The target was an ImmA/IrrE family metallo-endopeptidase from Lactococcus lactis.

Target sequence: MSLISELTIQLNARIIYFDKEFHNLYRDGMMQTFLEQNYIFISNDNSEIQTENILLHEIGHVYHNHRHVDLHSWGWNNRQEAEANKYMIEQRADQWLAQYDWEPEKIDYEAFLNYFELDHCYYRLAEKVFEDINNYNHLGAYEL

Starting binder sequence: PSEQEELDMLYRQVDDFLRARPGMTPEERRRTIEELKRAAREGAEATDDEDIRIDYIFAIAVLDSFL

Here is the predicted structure of the unmutated complex.
């Protein structure tokens, strides 16, 4: 079972694919909640890696229990988007580190971003995420 | 009512359906789903606001997942 499948089950989320060209939509993904059931909508015209990035971003909204700003809004505020982006980067960082048995000699952030087809605007966020993981792992040796 | 208020009302109707769904017969579920989808399509067709239109389309997609 894939990580995304495990996360969607854990977070009680359903994934619905849509054809962006058919509906003339400009969005790649969106999350909405109806009666405590989370729905993640994702267009079917992205690469496998980009589809996973979009799903992880939307799962980030579910994980943080985000709600749209008041009942008359369909969008997210900047804080909510930053939290969803951070969630996605955290999940990808874990996958990257797993390739090195969680002990890489150093982090090649450009290689990380390119591997997951992530825009370079994520560079600073990636640095922070990997730094936090590294600090946690060193401190985690004392947390029993 | 504003377009956003109409959309909010449809979203509440979808919530109401989902709450009532376990106690409905298959025929009642199908009929209610088709009624809500029709209302959502009408809303999507009536608006020039792409963000409102996409929200109606997502409501339709949720309803279809229960057919």
């Amino acid at each position: 079972m894939s990580l995304i499948s495990e996360l969607t089950i854990q977070l009680n989320a359903r994934i619905i694919y849509f054809d962006k060209e058919f509906h003339n939509l400009y969005r790649d993904g969106m999350m909405q909640t109806f009666l405590e059931q989370n729905y993640i909508f994702i267009s079917n015209d992205n690469s496998e890696i980009q589809t996973e990035n979009i799903l992880l971003h939307e799962i980030g909204h579910v994980y943080h229990n985000h709600r749209h700003v008041d009942l008359h809004s369909w969008g997210w505020n900047n804080r909510q988007e930053a939290e969803a982006n951070k969630y996605m980067i955290e999940q990808r960082a874990d996958q990257w580190l797993a390739q090195y048995d969680w002990e890489p000699e150093k982090i090649d952030y450009e290689a990380f971003l390119n591997y997951f087809e992530l825009d370079h605007c994520y560079y600073r966020l990636a640095e922070k995420v990997f730094e936090d993981i590294n600090n946690y792992n060193h401190l985690g040796a004392y947390e029993l | 009512p504003s377009e956003q208020e109409e959309l909010d009302m449809l979203y509440r109707q979808v919530d109401d359906f989902l709450r009532a769904r376990p106690g409905m017969t298959p025929e009642e579920r199908r009929r209610t789903i088709e009624e809500l989808k029709r209302a959502a399509r009408e809303g999507a067709e009536a608006t020039d606001d792409e963000d409102i239109r996409i929200d109606y389309i997502f409501a339709i997609a949720v309803l279809d997942s229960f057919l």

All structures and binding effects described here came from prediction rather than measurement.

The first trial made D55I in the binder's third helix, and in silico it left affinity about the same. The aspartate had rested against target W74, and isoleucine did likewise. Binder I52 picked up target H72, and binder R53 hydrogen-bonded to the backbone of target N24, but neither brought a clear benefit. The starting design remained the parent sequence.

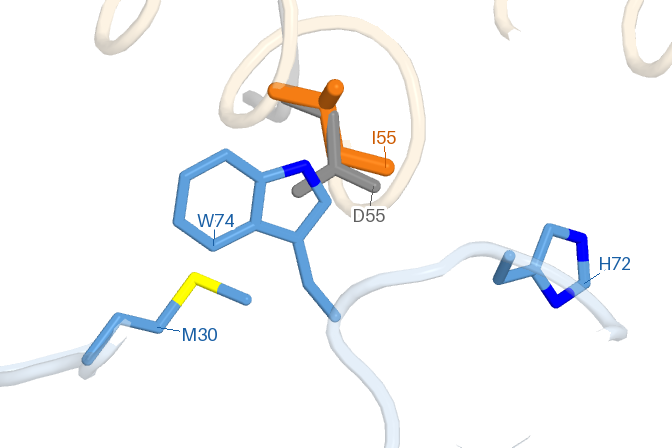
D55I is shown near target M30, H72 and W74, with the old side chain gray, the new one orange and the target's residues blue. In every panel, a dashed line is a polar contact in that particular model; the text goes by what most predictions agree on, which may be fewer bonds.

The D15N variant, altered in the first helix, was predicted to gain affinity. Asparagine kept the aspartate's hydrogen bond to the backbone of target L35, while a salt bridge between binder D51 and target R27 disappeared. The contacts did not explain the gain, though a neutral amide may be easier than a carboxylate to bury beside a leucine. D15N entered the parent sequence.

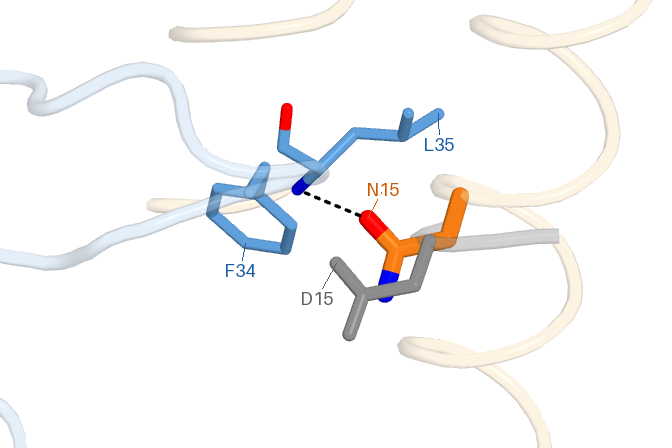
Binder mutation D15N is shown with target F34 and L35.

Relative to that parent sequence, D55K strengthened the predicted association. In this background the aspartate had hydrogen-bonded to target H72 and S73. Lysine gave up those bonds and lay against target M30, while binder I54 gained contact with target R27. Perhaps lysine's long aliphatic stem suited the methionine while leaving its charge exposed. D55K was carried forward.

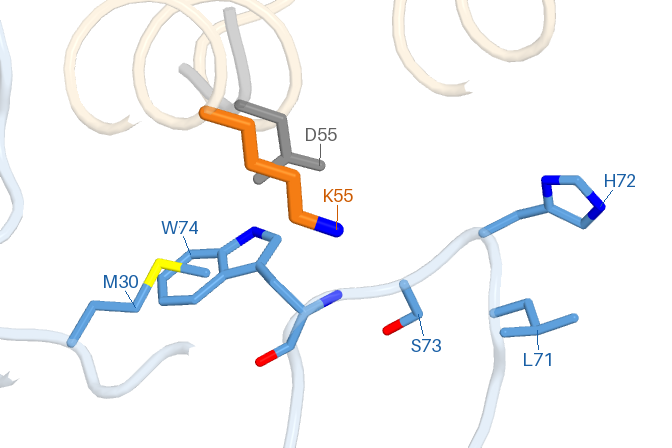
Binder mutation D55K is shown with target M30, L71, H72, S73 and W74.

In silico, Q4M, near the start of the first helix, made little difference to affinity. Glutamine had leaned on target H72, and methionine reached target L71 as well, but binder A61 lost touch with target F41. Extra hydrophobic contact here brought no net return, and Q4 stayed.

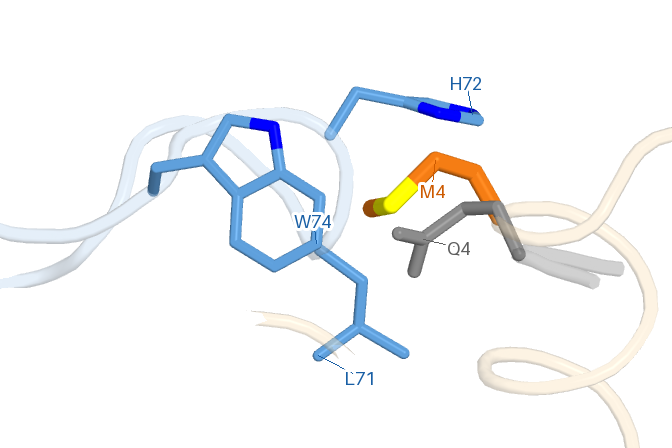
Binder mutation Q4M is shown with target L71, H72 and W74.

The E50R variant lost affinity in the prediction. The glutamate, in the third helix, had packed against target L25 and Y26 and hydrogen-bonded to the Y26 backbone. Arginine kept only the packing on Y26, and binder N15 no longer rested against target L35. The likely cost was the hydrogen bond, since a carboxylate can accept one from a backbone amide and a guanidinium cannot. The mutation was dropped.

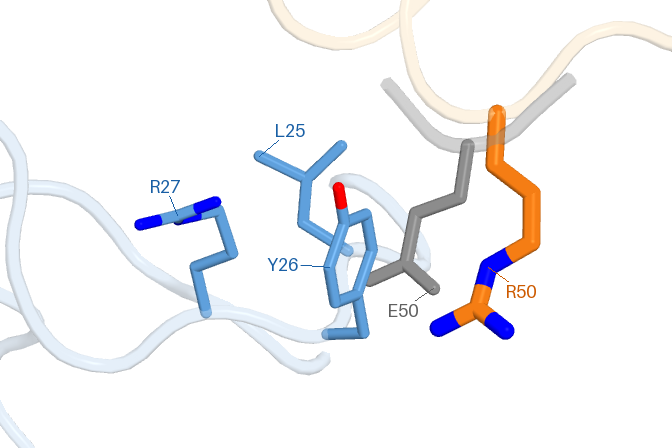
Binder mutation E50R is shown with target L25, Y26 and R27.

Compared with the parent sequence, I57F, further along the third helix, weakened the modelled association. Isoleucine had sat against target H23 and L25, whereas phenylalanine found no stable partner, and binder I54 lost target R27. The ring presumably fitted this spot poorly despite being hydrophobic, and it was not kept.

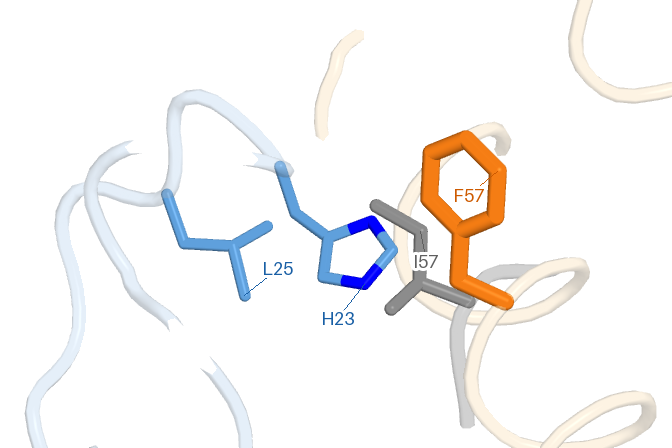
Binder mutation I57F is shown with target H23 and L25.

In silico, the neighboring mutation F58I lowered affinity sharply. Phenylalanine had packed against M30 and F41 on the target's strands. Isoleucine touched both and added target Q32 and F34, so the contacts alone did not account for the loss. In this background the smaller, branched residue may have filled the space less well than the ring. The parent sequence kept F58.

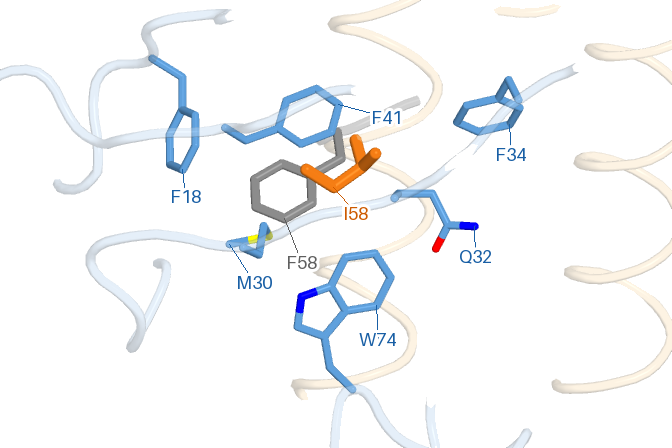
Binder mutation F58I is shown with target F18, M30, Q32, F34, F41 and W74.

The N15Q variant was computed to lose affinity. Glutamine packed against target F34 and L35 but did not make asparagine's hydrogen bond to the L35 backbone. Both aspartate and asparagine had made that bond, which suggested that the extra methylene carried the amide out of position. N15 was retained.

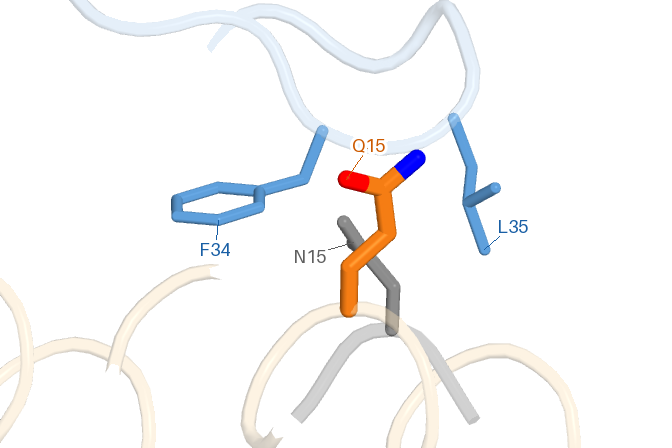
Binder mutation N15Q is shown with target F34 and L35.

Against the same parent sequence, I57Q greatly weakened the predicted association. The binder could no longer be placed reliably on the target, so there were no new contacts to interpret. A flexible polar side chain was probably a poor substitute for isoleucine against target H23 and L25, and it was discarded.

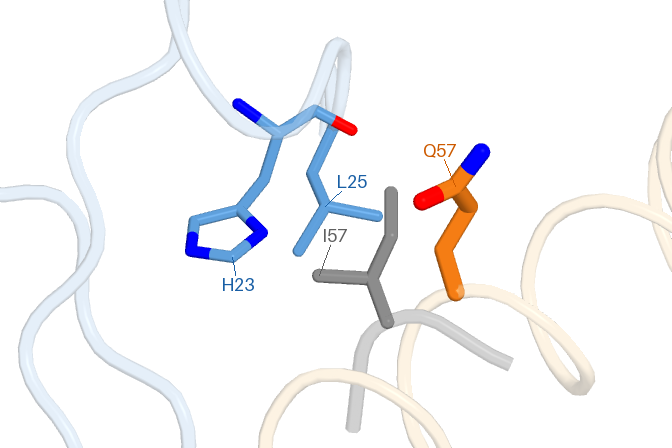
Binder mutation I57Q is shown with target H23 and L25.

In silico, I57R also lowered affinity steeply. Again the binding mode was too uncertain to read. Arginine is long and costly to desolvate, which may have been a liability where isoleucine had met target H23 and L25. The parent sequence was unchanged.

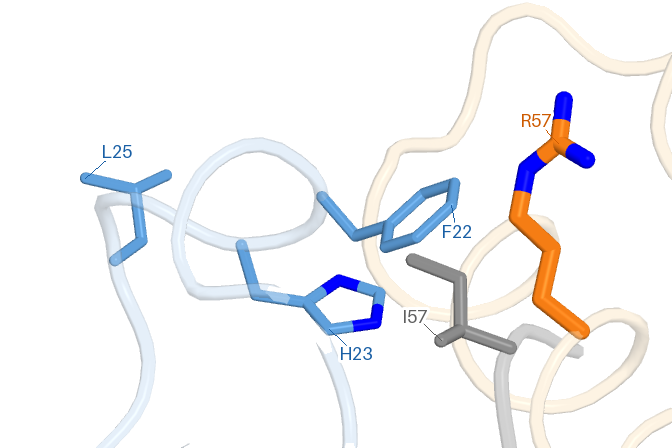
Binder mutation I57R is shown with target F22, H23 and L25.

The variant combining I54V, K55M and F58Y, all in the third helix, was predicted to lose affinity. The binder shifted on the target, and V54 met target I16 where isoleucine had met L25 and R27. M55 lacked the lysine's contact with target M30, while Y58 kept target M30 and F41 and added F18. Binder N15, E50 and I57 also lost their packing on target L35, Y26 and H23, respectively. No single mutation could be blamed, and none was kept.

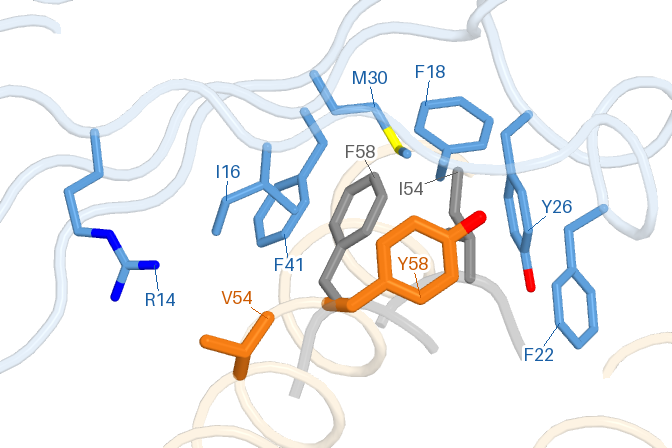
Binder mutations F58Y and I54V are shown with target R14, I16, F18, F22, Y26, M30 and F41.

Relative to the parent sequence, I57A weakened the computed association by a wide margin. Alanine was apparently too short to reach target H23 and L25. Binder F58 gained target W74, but packing was lost between binder N15, E50 and I54 and target L35, Y26 and R27, respectively. Isoleucine seemed to be helping to seat the whole binder in this arrangement, and it stayed.

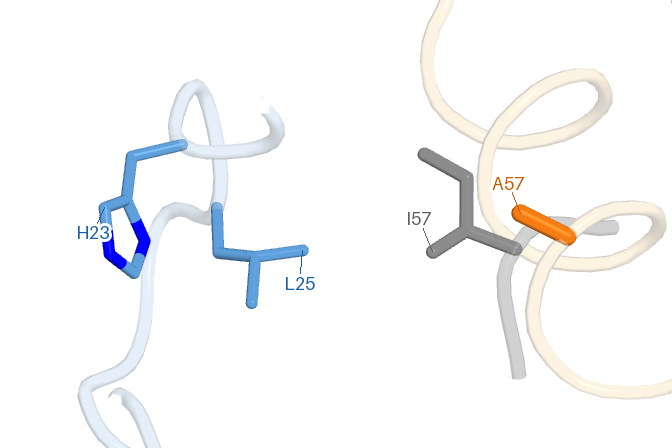
Binder mutation I57A is shown with target H23 and L25.

In silico, A61G, one helical turn further on, raised affinity. Alanine had packed against target F41, whereas glycine only grazed target I16. Meanwhile binder R53 hydrogen-bonded to the backbone of target H23, and binder F58 reached target W74. Glycine usually costs helix stability, but removing the methyl may have let the helix settle more favorably against the target. A61G joined the parent sequence.

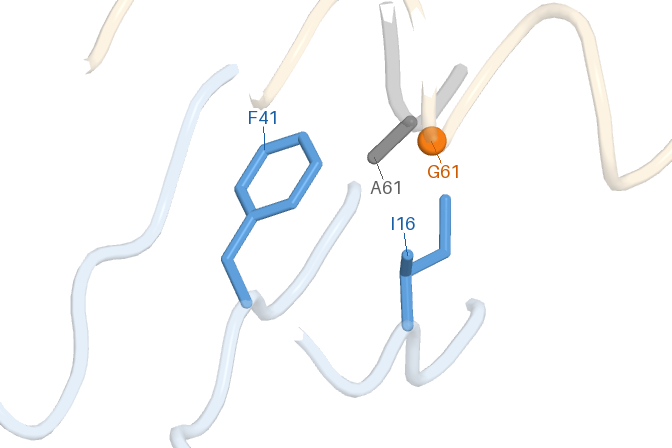
Binder mutation A61G is shown with target I16 and F41.

The variant carrying Y11F, I57N and F58I gained affinity in the prediction. In the first helix, F11 kept the tyrosine's contact with target F34 and added Q32. N57 traded packing on target H23 for a backbone hydrogen bond with Y26. I58 held target M30 and F41 and gained Q32, giving up F18 and W74. Binder E50 released target L25 and Y26, and binder G61 now made its own backbone hydrogen bond with Y26. Binder I54 also reached target M30, and binder S65 reached target I16.

F58I alone had been very damaging in the predictions, as had other polar residues at position 57. The rearrangement around target Y26, perhaps helped by the room at G61, may have changed what these positions required. The credit could not be divided among the mutations, and all were carried forward.

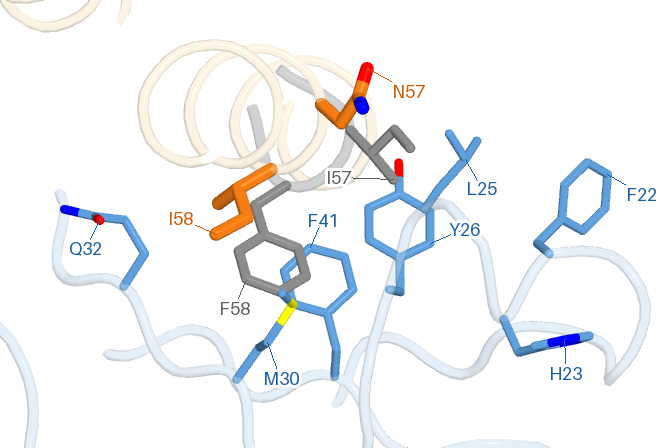
Binder mutations F58I and I57N are shown with target F22, H23, L25, Y26, M30, Q32 and F41.

Relative to this new parent sequence, E27A, R29T and E35R together did not appreciably alter the predicted association. These positions lay in the binder's second helix and made no lasting contact with the target before or after, which probably explained the indifference to their charge. They were not adopted.

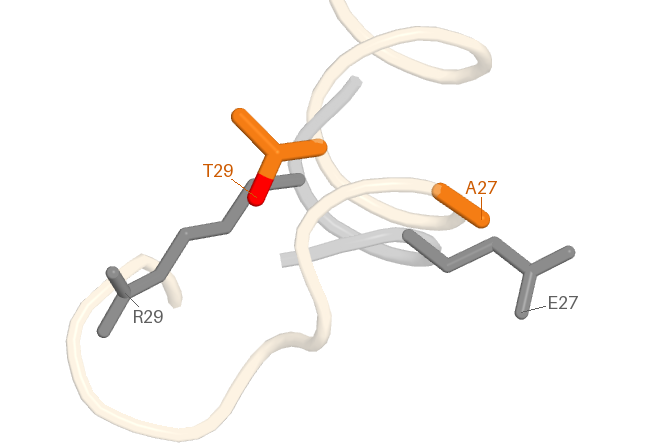
Binder mutations E27A and R29T are shown, with no target residue close enough to draw.

In silico, R41E and E45A in the second helix, with D64Q in the third, left affinity essentially unchanged. Neither the old nor the new side chains engaged the target steadily. Binder I54 lost its contact with target M30 at no evident cost, and the parent sequence stood.

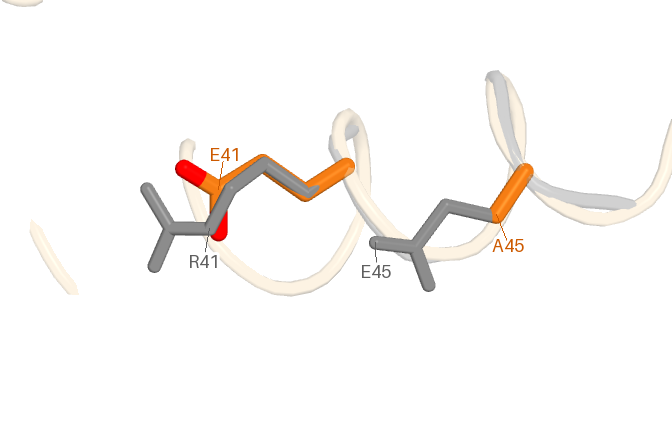
Binder mutations R41E and E45A are shown, with no target residue near enough to draw.

The variant with F11W, N57F and I58Q was predicted to lose a great deal of affinity. It gave no trustworthy placement on the target. Tryptophan may have crowded target Q32 and F34, phenylalanine may have disturbed the arrangement around target Y26, and glutamine put a polar group where isoleucine had met target M30 and F41. These possibilities could not be separated, and the set was rejected.

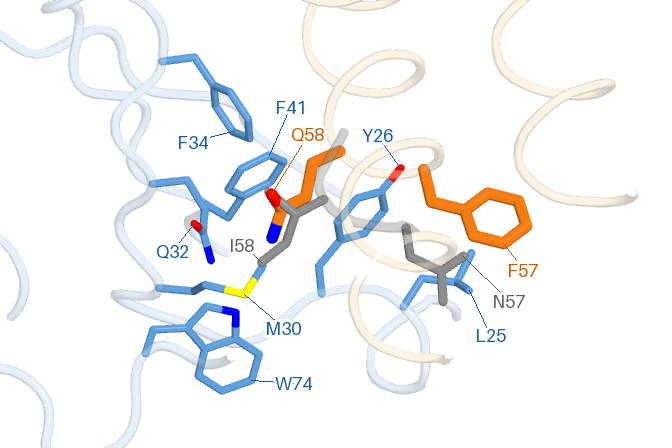
Binder mutations I58Q and N57F are shown with target L25, Y26, M30, Q32, F34, F41 and W74.

The best design overall carried Y11F, D15N, D55K, I57N, F58I and A61G. It was predicted to bind far better than the starting design, with a confidently modelled interface.

Final binder sequence: PSEQEELDMLFRQVNDFLRARPGMTPEERRRTIEELKRAAREGAEATDDEDIRIKYNIAIGVLDSFL

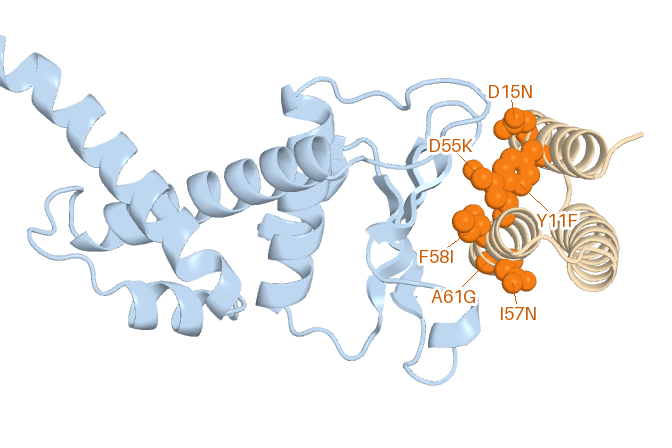
The whole final complex is shown with the target pale blue, the binder pale orange and the side chains that differ from the start as orange spheres.

The predictions favored a binder whose first and third helices covered the largely hydrophobic face of the target's strands and the adjoining loops. In the first helix, F11, V14 and L18 covered target F34, while L18 and R19 lay against target L35. Position 15 did best with a short, neutral amide that hydrogen-bonded to the L35 backbone. In the third helix, I54 and a hydrophobic residue at 58 met target M30, the latter also reaching Q32 and F41. Binder V62 sat among target I16, F34, Y39 and F41, and binder S65 and F66 met target R14, although these positions were never varied. Lysine was preferred at 55, though it had no steady contact in the final model, and glycine at 61, where it shared the hydrogen bonding to target Y26 with N57.

Positions 57 and 58 depended on their context: isoleucine and phenylalanine were favored in the earlier background, and asparagine and isoleucine only together with F11 and G61. The predictions argued against lengthening residue 15, putting arginine at 50 while the glutamate engaged target Y26, or putting bulky, long polar or very small side chains at 57. Changing surface charges on the second helix offered no predicted gain.